The target is a tryptophan synthase beta chain-like PALP domain-containing protein from Planctomycetota, possibly just one domain of it.

Target sequence: MSTHATSGERYASLTTSLPVIAAPNLTIGALLTWDESTRTDFSKAVGPATTPKETGTKLPDLVADRLKQIKCEIEFTKVPLQDGIKYIADECKVAIDIDGDALKAAGFTKNMEQNMKLGKVTGLEAVAAILKKYEKEKVPMVLVVDEGKKLALITTKDFAEKDNLKVYPLP

Starting minibinder: VSSSEKQIMEIRYKRMVRLMRENGISEEIVSLIKETYILAVNGDKKAQRILMEMYEIVMYYLDN

Computed backbone of the complex, before any changes:
């Protein structure tokens, strides 16, 4: 129709349209009409009681387990390395840093463009595909997982050896 | 909004819409997500935040 409803009217319309969806889907419908000023009120209404309770699919505790189990969609066209890694990190709920000094010393940059279409893969598979592109270079990039710091690090073989870091095997 | 940011928003948007449709979310609701996505890729910061929060919720509840 010609005129859009106000935020409140859209919310009421969405809740009317959602009654046949399970209770978790009602919270999604409510949040679709959220704006910044009302976000807090919806969070209180749905609250912690909306924990993921169906099958108990929980976020793994270990960085390595998150990378091995959580899948992301990979479809990059000229995406800088830094942005691609950040995307993978966010999707897998892990911190992934890039050692810029190590990359620079090996002749790499955080701006190297990624072009790949992997579809739905684990975060570890995505990282491995990126690093494999450069495996034939003089100094290859490697992944290090530090569970104590809750951190994955992309560095080079030389820097990992210098710092006595254990390289995490890539698939 | 940079080219890589637009690409990442598009990846998330498409994934979110697919999951919503697979779980029976009405096209009326999907259309609201589309409107939010259009604003976000055009630089609207509030739309960007809303879209990301909705993405996290959809992944949490609808993605196994």
């Amino acid at each position: 129709m010609s005129t859009h409803a106000t935020s409140g009217e859209r919310y009421a319309s969405l809740t009317t349209s959602l009654p046949v969806i399970a209770a978790p889907n009602l919270t999604i419908g409510a949040l679709l009409t959220w704006d910044e000023s009302t976000r807090t009120d919806f969070s209180k209404a749905v609250g912690p009681a909306t924990t993921p309770k169906e099958t108990g699919t929980k976020l793994p505790d270990l960085v390595a387990d998150r990378l091995k189990q959580i899948k992301c969609e990979i479809e990059f066209t000229k995406v800088p390395l830094q942005d691609g890694i950040k995307y993978i990190a966010d999707e897998c709920k892990v911190a992934i840093d890039i050692d810029g000094d190590a990359l620079k010393a090996a002749g790499f940059t955080k701006n190297m463009e990624q072009n790949m279409k992997l579809g739905k893969v684990t975060g570890l598979e995505a990282v491995a595909a990126i690093l494999k592109k450069y495996e034939k270079e003089k100094v290859p990039m490697v992944l290090v997982v530090d569970e104590g710091k809750k951190l994955a690090l992309i560095t080079t073989k030389d820097f990992a050896e210098k710092d006595n870091l254990k390289v995490y095997p890539l698939p | 909004v940079s080219s890589s940011e637009k690409q990442i928003m598009e990846i998330r948007y498409k994934r979110m819409v697919r999951l919503m449709r697979e779980n029976g979310i009405s096209e009326e609701i999907v259309s609201l997500i589309k409107e939010t996505y259009i604003l976000a890729v055009n630089g609207d910061k509030k739309a960007q935040r809303i879209l990301m929060e909705m993405y996290e919720i959809v992944m949490y509840y609808l993605d196994n």

All structures here are predicted, and each substitution's effect is inferred from the modelled interface rather than measured.

## Mutant 1: R49Q and D63E

With R49Q and D63E, the binder ranks about the same as the starting design, which stays as the current lead. Binder R49 only grazes target W34, and glutamine finds no lasting partner. E63 keeps the aspartate's salt bridge to target K120 despite a shift in pose, so either acid seems to serve.

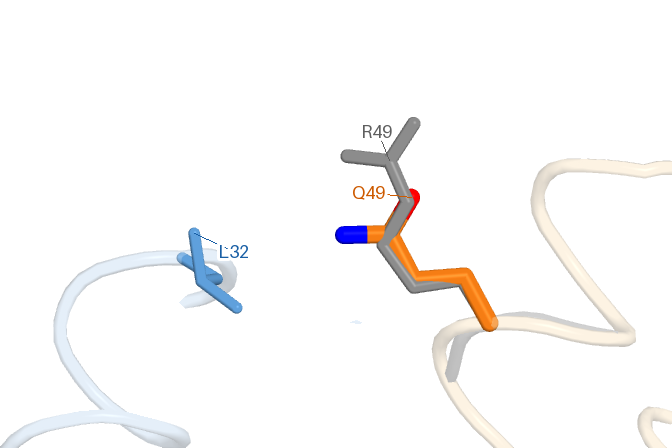
R49Q near target L32, with the old binder laid onto the new pose; in all close-ups the old side chain is gray, the new one orange and target residues blue. Only one of the repeated predictions is pictured each time, with dashes for its possible hydrogen bonds; the text counts only contacts that most of the models share.

## Mutant 2: R15E and E28Q

Predicted affinity falls sharply with R15E and E28Q, and the mutant cannot be placed reliably. In helix 1, binder R15 forms a salt bridge with target E91 and hydrogen-bonds to the backbone of target K71. Glutamate could do neither and would repel E91. Since binder E28 has no consistent contact, the charge reversal is the likelier cause.

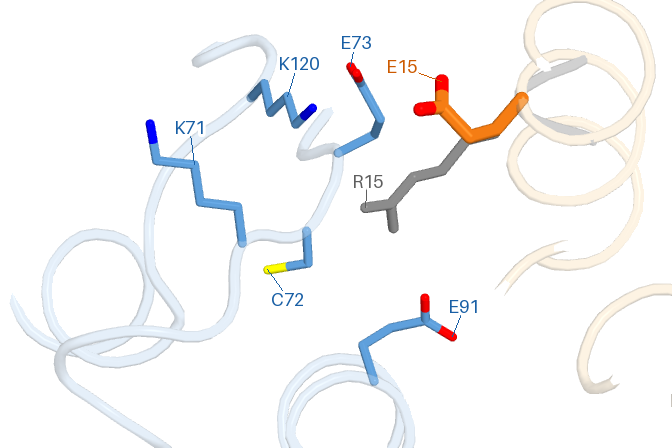
R15E laid onto the earlier pose, beside target K71, E73, E91 and K120.

## Mutant 3: R15D and R18N

R15D with R18N also ranks far worse, with no trustworthy binding mode. The two helix 1 arginines pair with target E91 and E73, respectively. Replacing them with an acid and a neutral amide probably spoils the charge match with this acidic patch.

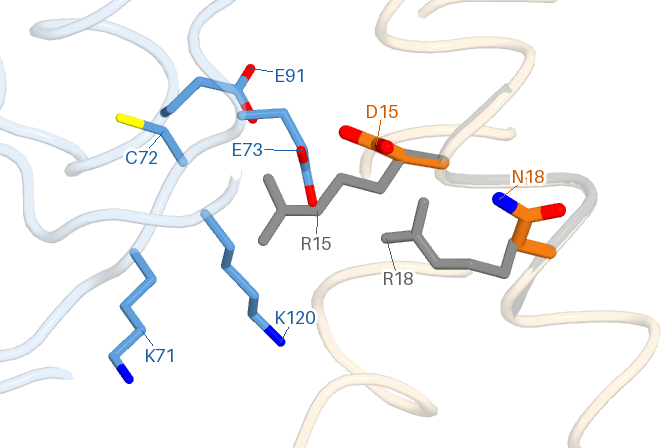
R15D and R18N laid onto the earlier pose, near target K71, E73 and E91.

## Mutant 4: I8F and I25V

Predicted affinity rises with I8F and I25V, and this mutant becomes the current lead. Binder I8 touches only target Y87, whereas phenylalanine also reaches target F76, V79 and D83, plausibly filling a largely hydrophobic hollow between strand and helix. The pose shifts, and binder loop residue 25 moves from target N25 to F42, so either substitution may contribute. Binder R18 loses its salt bridge to target E73, which is apparently dispensable.

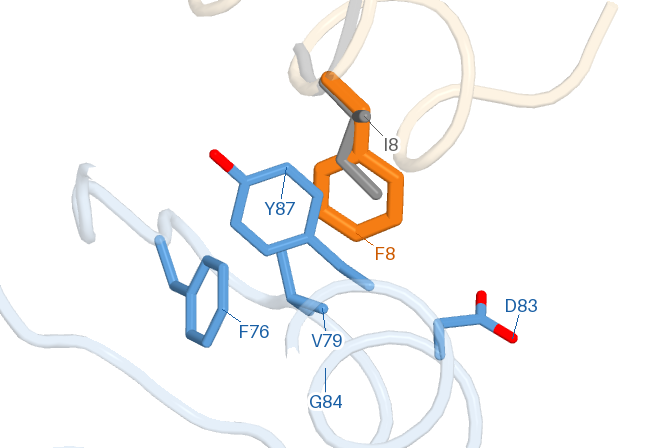
I8F among target F76, V79, D83 and Y87, with the old binder laid onto the new pose.

## Mutant 5: I50T and L62Y

Adding I50T and L62Y, both in helix 3, gives a better-ranking design that takes over as the current lead. Neither old side chain has a stable contact in the previous lead. T50 now rests against target W34, while Y62 lies along target V46 and G47 and hydrogen-bonds to the V46 backbone, something leucine's side chain cannot do. The pose adjusts again, bringing binder V25, I29 and I33 against target V46, A45 and F42, respectively. This broader nonpolar contact may account for part of the gain.

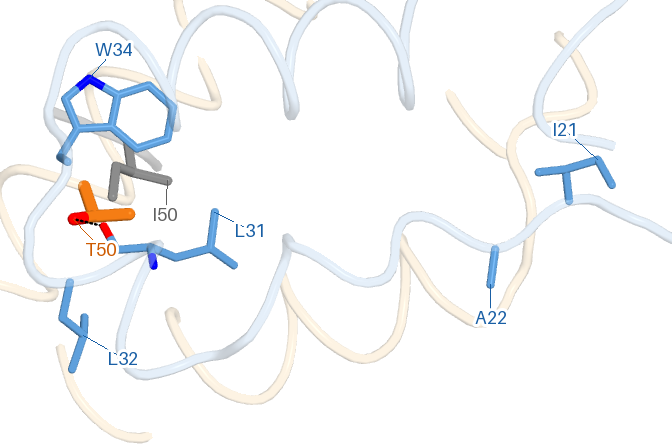
I50T beside target L31, L32 and W34.

## Mutant 6: S4K and F8W

The S4K and F8W mutant ranks far below the current lead, and its placement is uncertain. Binder S4 hydrogen-bonds to target D83, right beside the hollow holding binder F8. Lysine may be too long for that close contact despite its favorable charge, or tryptophan too bulky for the hollow.

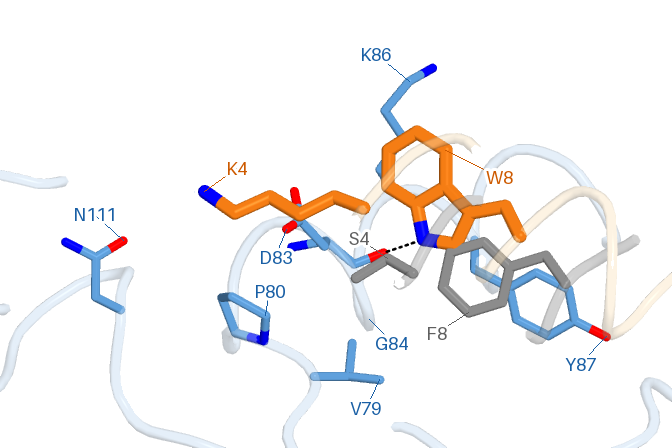
F8W and S4K near target V79, D83 and Y87.

## Mutant 7: I11Q and Y61R

I11Q and Y61R leave predicted affinity about level, so neither is kept. Binder I11 lies across target E73 and E75, while glutamine hydrogen-bonds to the E75 backbone. Binder Y61 covers target S43, G47 and P48; arginine retains P48 and hydrogen-bonds to the other two. Polar bonds seem to compensate for lost packing. Binder R15 also trades its salt bridge for hydrogen bonds to target Y87 and the E73 backbone.

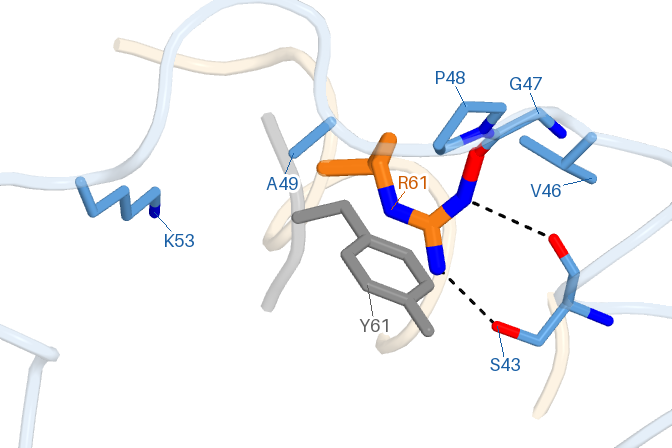
Y61R beside target S43, G47 and P48.

## Mutant 8: R12Y and M54Y

Introducing R12Y and M54Y causes a steep fall in predicted affinity, and no dependable pose emerges. Binder R12 leans on target Y87 and pairs with target E91, a charge interaction tyrosine cannot supply. Binder M54 nestles among target L31, W34 and F42, where a rigid ring may fit less well than a flexible methionine.

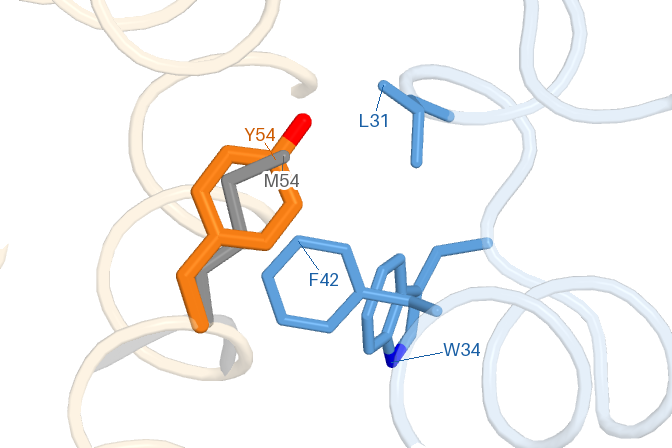
M54Y laid onto the earlier pose, among target L31, W34 and F42.

## Mutant 9: F8H and R15A

F8H combined with R15A ranks much worse. The smaller, more polar histidine still touches target D83 and Y87 but loses F76 and V79. Alanine at binder position 15 gives up the salt bridge to target E91 and offers nothing in return. Both losses probably weaken the hold of helix 1.

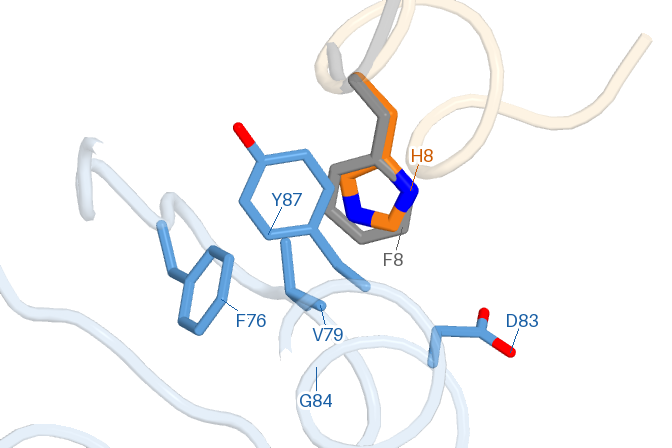
F8H with target F76, V79, D83 and Y87.

## Mutant 10: A47L and Y62V

With A47L and Y62V, predicted affinity falls a long way and the binder adopts a different pose. Binder A47 only brushes target L32, and leucine gains no firm contact. Valine loses both the tyrosine's contact with target V46 and G47 and its backbone hydrogen bond. That fits an anchoring role for Y62, although the added bulk at 47 may matter too.

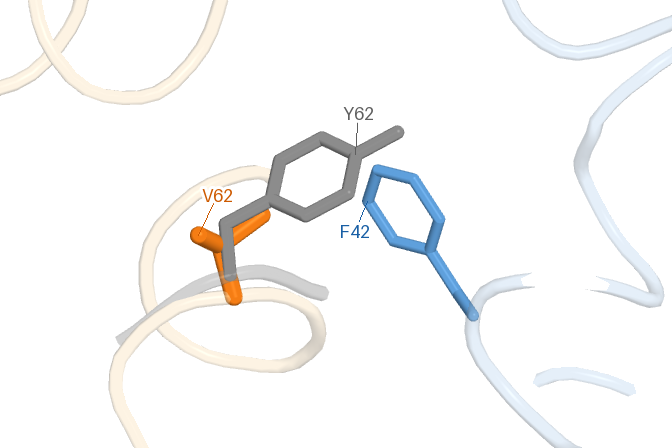
Y62V with target F42, the old binder laid onto the new pose.

## Mutant 11: S4N and I57L

Although S4N and I57L are conservative substitutions, the mutant ranks far worse. N4 preserves the hydrogen bond to target D83, but not the serine's packing there. In helix 3, I57 fits against target W34, R39, F42 and S43, while leucine keeps only R39 and F42. The site may depend on isoleucine's branching close to the backbone.

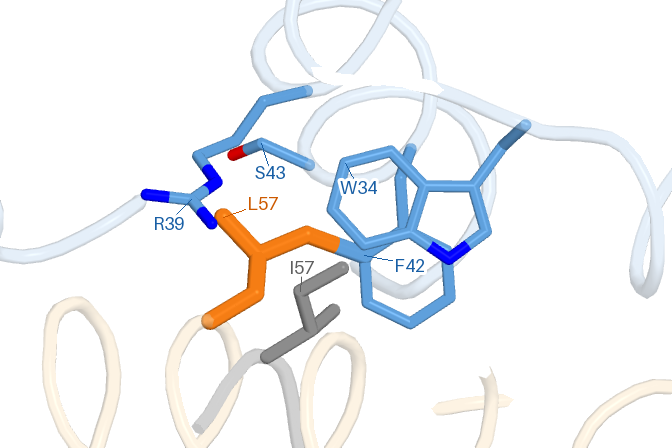
I57L among target W34, R39, F42 and S43.

## Mutant 12: Q7K and T36L

Q7K and T36L send predicted affinity sharply down, leaving the binder's position unresolved. Binder Q7 lies against target T77 and hydrogen-bonds to its backbone. Lysine lacks the amide and may be unable to reproduce that geometry. Binder T36, in helix 2, just skims target I28 and L31, so leucine could instead be crowding them.

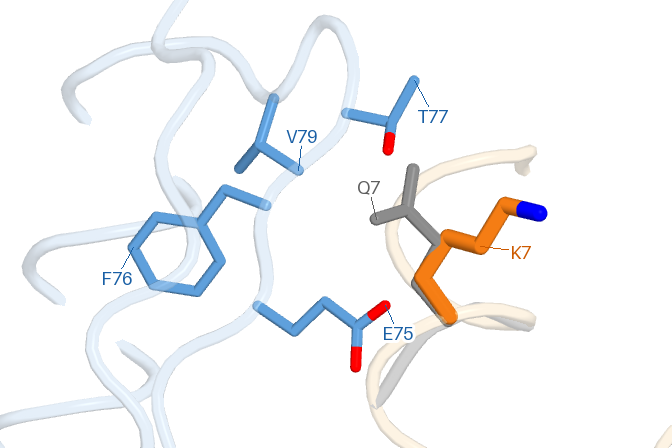
Q7K laid onto the earlier pose, near target E75, F76, T77 and V79.

## Mutant 13: F8V and I11N

The mutant carrying F8V and I11N ranks much lower. Valine hardly reaches target Y87 and loses the ring's other contacts, while binder Q7 lets go of target T77. N11 swaps isoleucine's packing for a hydrogen bond to the target E75 backbone. Glutamine makes that same exchange in mutant 7 with no overall cost, so the vacated hollow is the stronger suspect.

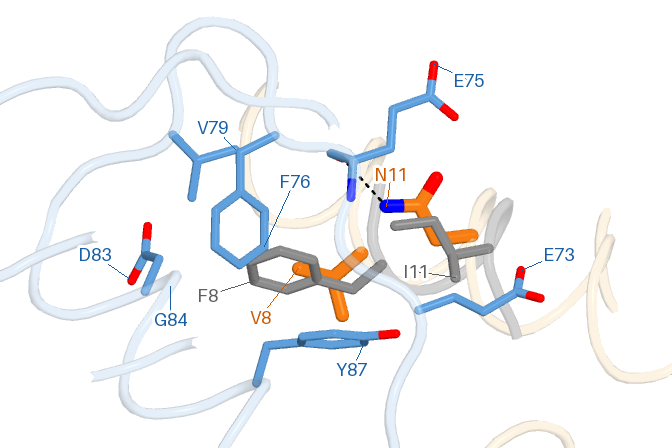
F8V and I11N with target E73, E75, F76, V79 and Y87.

## Mutant 14: I57L and V58R

Pairing I57L with V58R lowers predicted affinity greatly, and the binder docks differently. L57 leaves the site around target W34 and F42 and only grazes A30. Binder V58 sits against target V46, whereas arginine pairs with target D101. The new salt bridge seems a poor substitute for the nonpolar fit. Both I57L mutants fare badly, though each carries a second substitution.

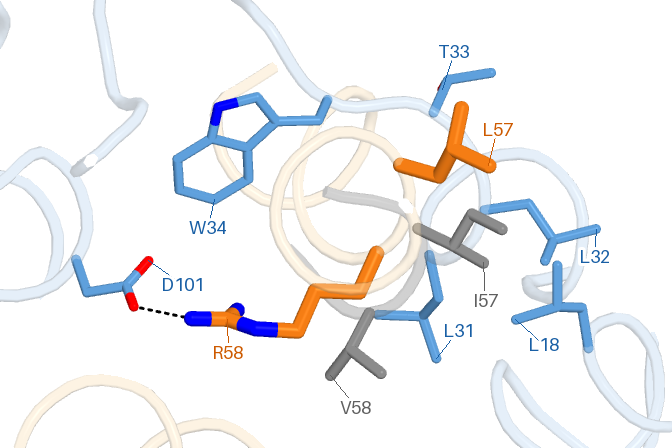
I57L and V58R near target L31, W34 and D101, with the old binder laid onto the new pose.

## Mutant 15: T50I and M59R

T50I and M59R make no appreciable difference to the ranking, and the current lead stands. Isoleucine keeps the threonine's contact with target W34 and adds target L32. Unlike the unengaged methionine, R59 forms a salt bridge with target E91 and hydrogen-bonds to the backbone at K71 and E91, and binder R18 regains target E73. These contacts do not explain the flat result. Tolerance of the reversion hints that L62Y drives the gain in mutant 5, unless M59R masks a loss.

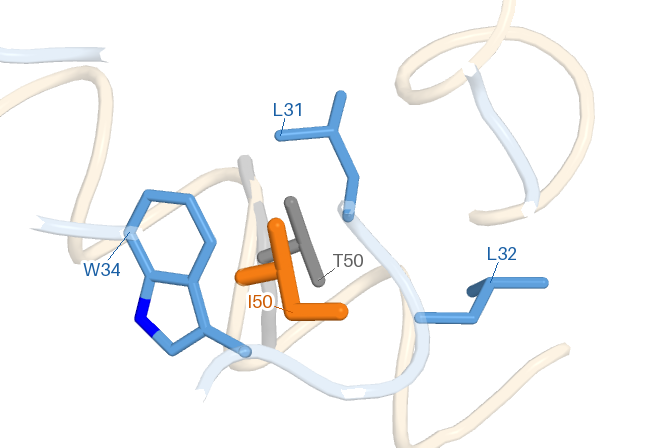
T50I beside target L31, L32 and W34.

## Mutant 16: E28D and E53Y

Predicted affinity holds steady with E28D and E53Y, and neither is carried forward. Aspartate gives up only a glancing contact between binder E28 and target A22. In helix 3, Y53 touches target W34 just as the glutamate does, so an aromatic ring seems to add little there.

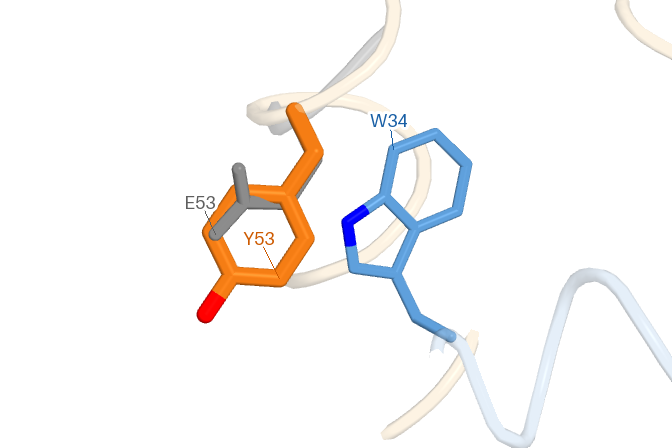
E53Y against target W34.

## Mutant 17: L32M and Y60P

L32M and Y60P together rank far worse, without a convincing docked structure. Binder L32 sits against target L26 and L31, a fit methionine might alter. Binder Y60 scarcely meets target T57, but proline there removes a backbone hydrogen-bond donor from helix 3. Distortion of that helix is the more plausible explanation.

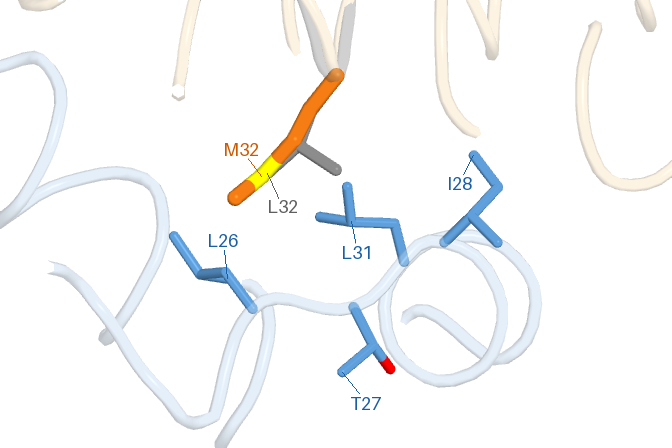
L32M laid onto the earlier pose, near target L26, I28 and L31.

## Mutant 18: F8I and M54P

A large fall in predicted affinity follows F8I and M54P. Isoleucine at 8 again reaches only target Y87. Proline at 54 keeps target L31, loses W34 and F42, and probably bends helix 3. As the pose shifts, binder S4 picks up target V79, but binder V25, L32 and I33 lose target V46, L31 and F42, respectively.

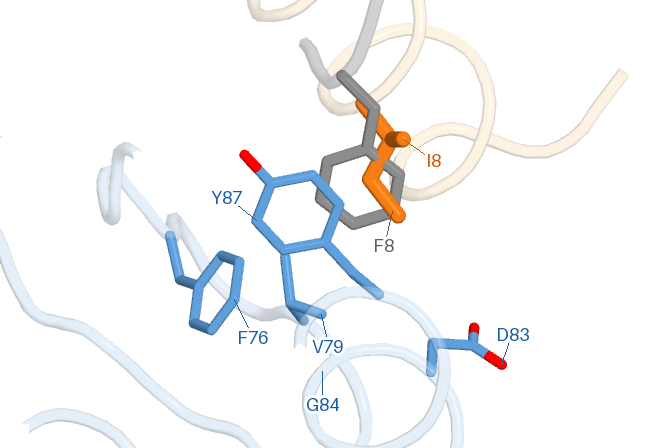
F8I with target F76, V79, D83 and Y87.

## Mutant 19: F8Y and I29Y

With F8Y and I29Y, the design ranks far below the current lead. Y8 retains target F76 and Y87, loses V79, and hydrogen-bonds to the target backbone at D83 and G84. In helix 2, Y29 adds target A23 and L26 to the isoleucine's contact with A45. Binder M20 and Y62 gain contacts too, so the contacts alone do not explain the fall. Burying a hydroxyl or accommodating the larger residue at 29 may be costly.

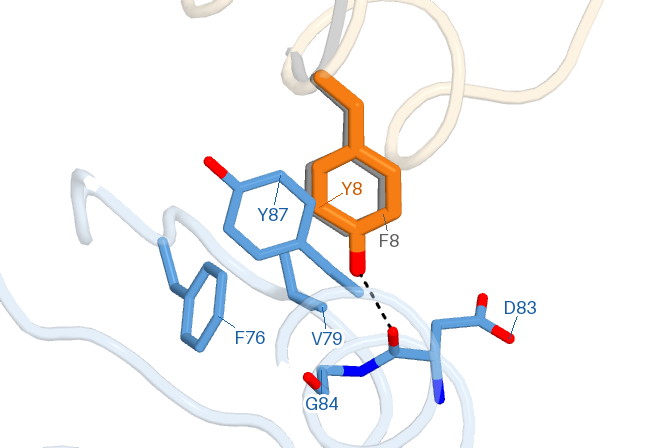
F8Y among target F76, V79, D83, G84 and Y87.

## The resulting design

The best design overall is mutant 5, carrying I8F, I25V, I50T and L62Y. It ranks far better than the start, and its interface is predicted with confidence.

Final sequence: VSSSEKQFMEIRYKRMVRLMRENGVSEEIVSLIKETYILAVNGDKKAQRTLMEMYEIVMYYYDN

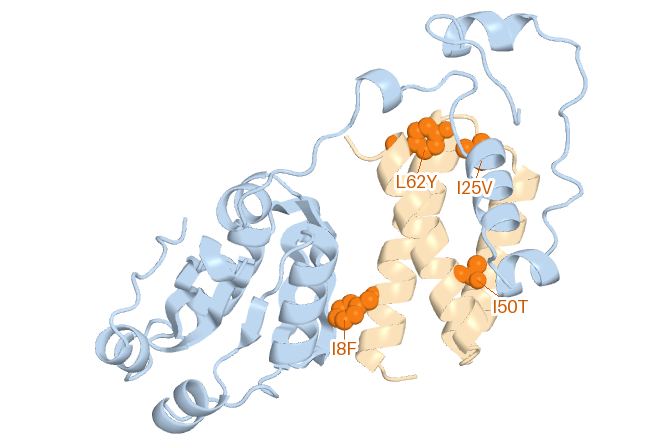
The whole final complex, with the target pale blue, the binder pale orange and side chains that differ from the start as orange spheres.

## What the predictions favor

Every substitution comes paired with another, so these preferences are inferences. On helix 1, the predictions favor phenylalanine at 8, against target F76, V79, D83 and Y87; mutants with smaller, larger or more polar residues there all rank worse. Beside it, they favor serine at 4 for target D83, glutamine at 7 for the target T77 backbone, and arginines at 12 and 15 near target E91. Acids at 15 look especially unsuitable.

The other main patch is nonpolar, running from target L31 and W34 to F42 and V46. The predictions favor flexible methionine at binder position 54, isoleucine rather than leucine at 57, valine at 58, and a tyrosine at 62 that can hydrogen-bond to the target backbone. Aliphatic residues at 25, 29, 32 and 33 support this patch, and prolines in helix 3 are best avoided.

Binder positions 11, 28, 49, 50, 53, 59, 61 and 63 appear more forgiving, but extra polar contacts at these sites bring no predicted gain. Above all, the predictions favor a close nonpolar fit at both patches, with positive charge facing target E91.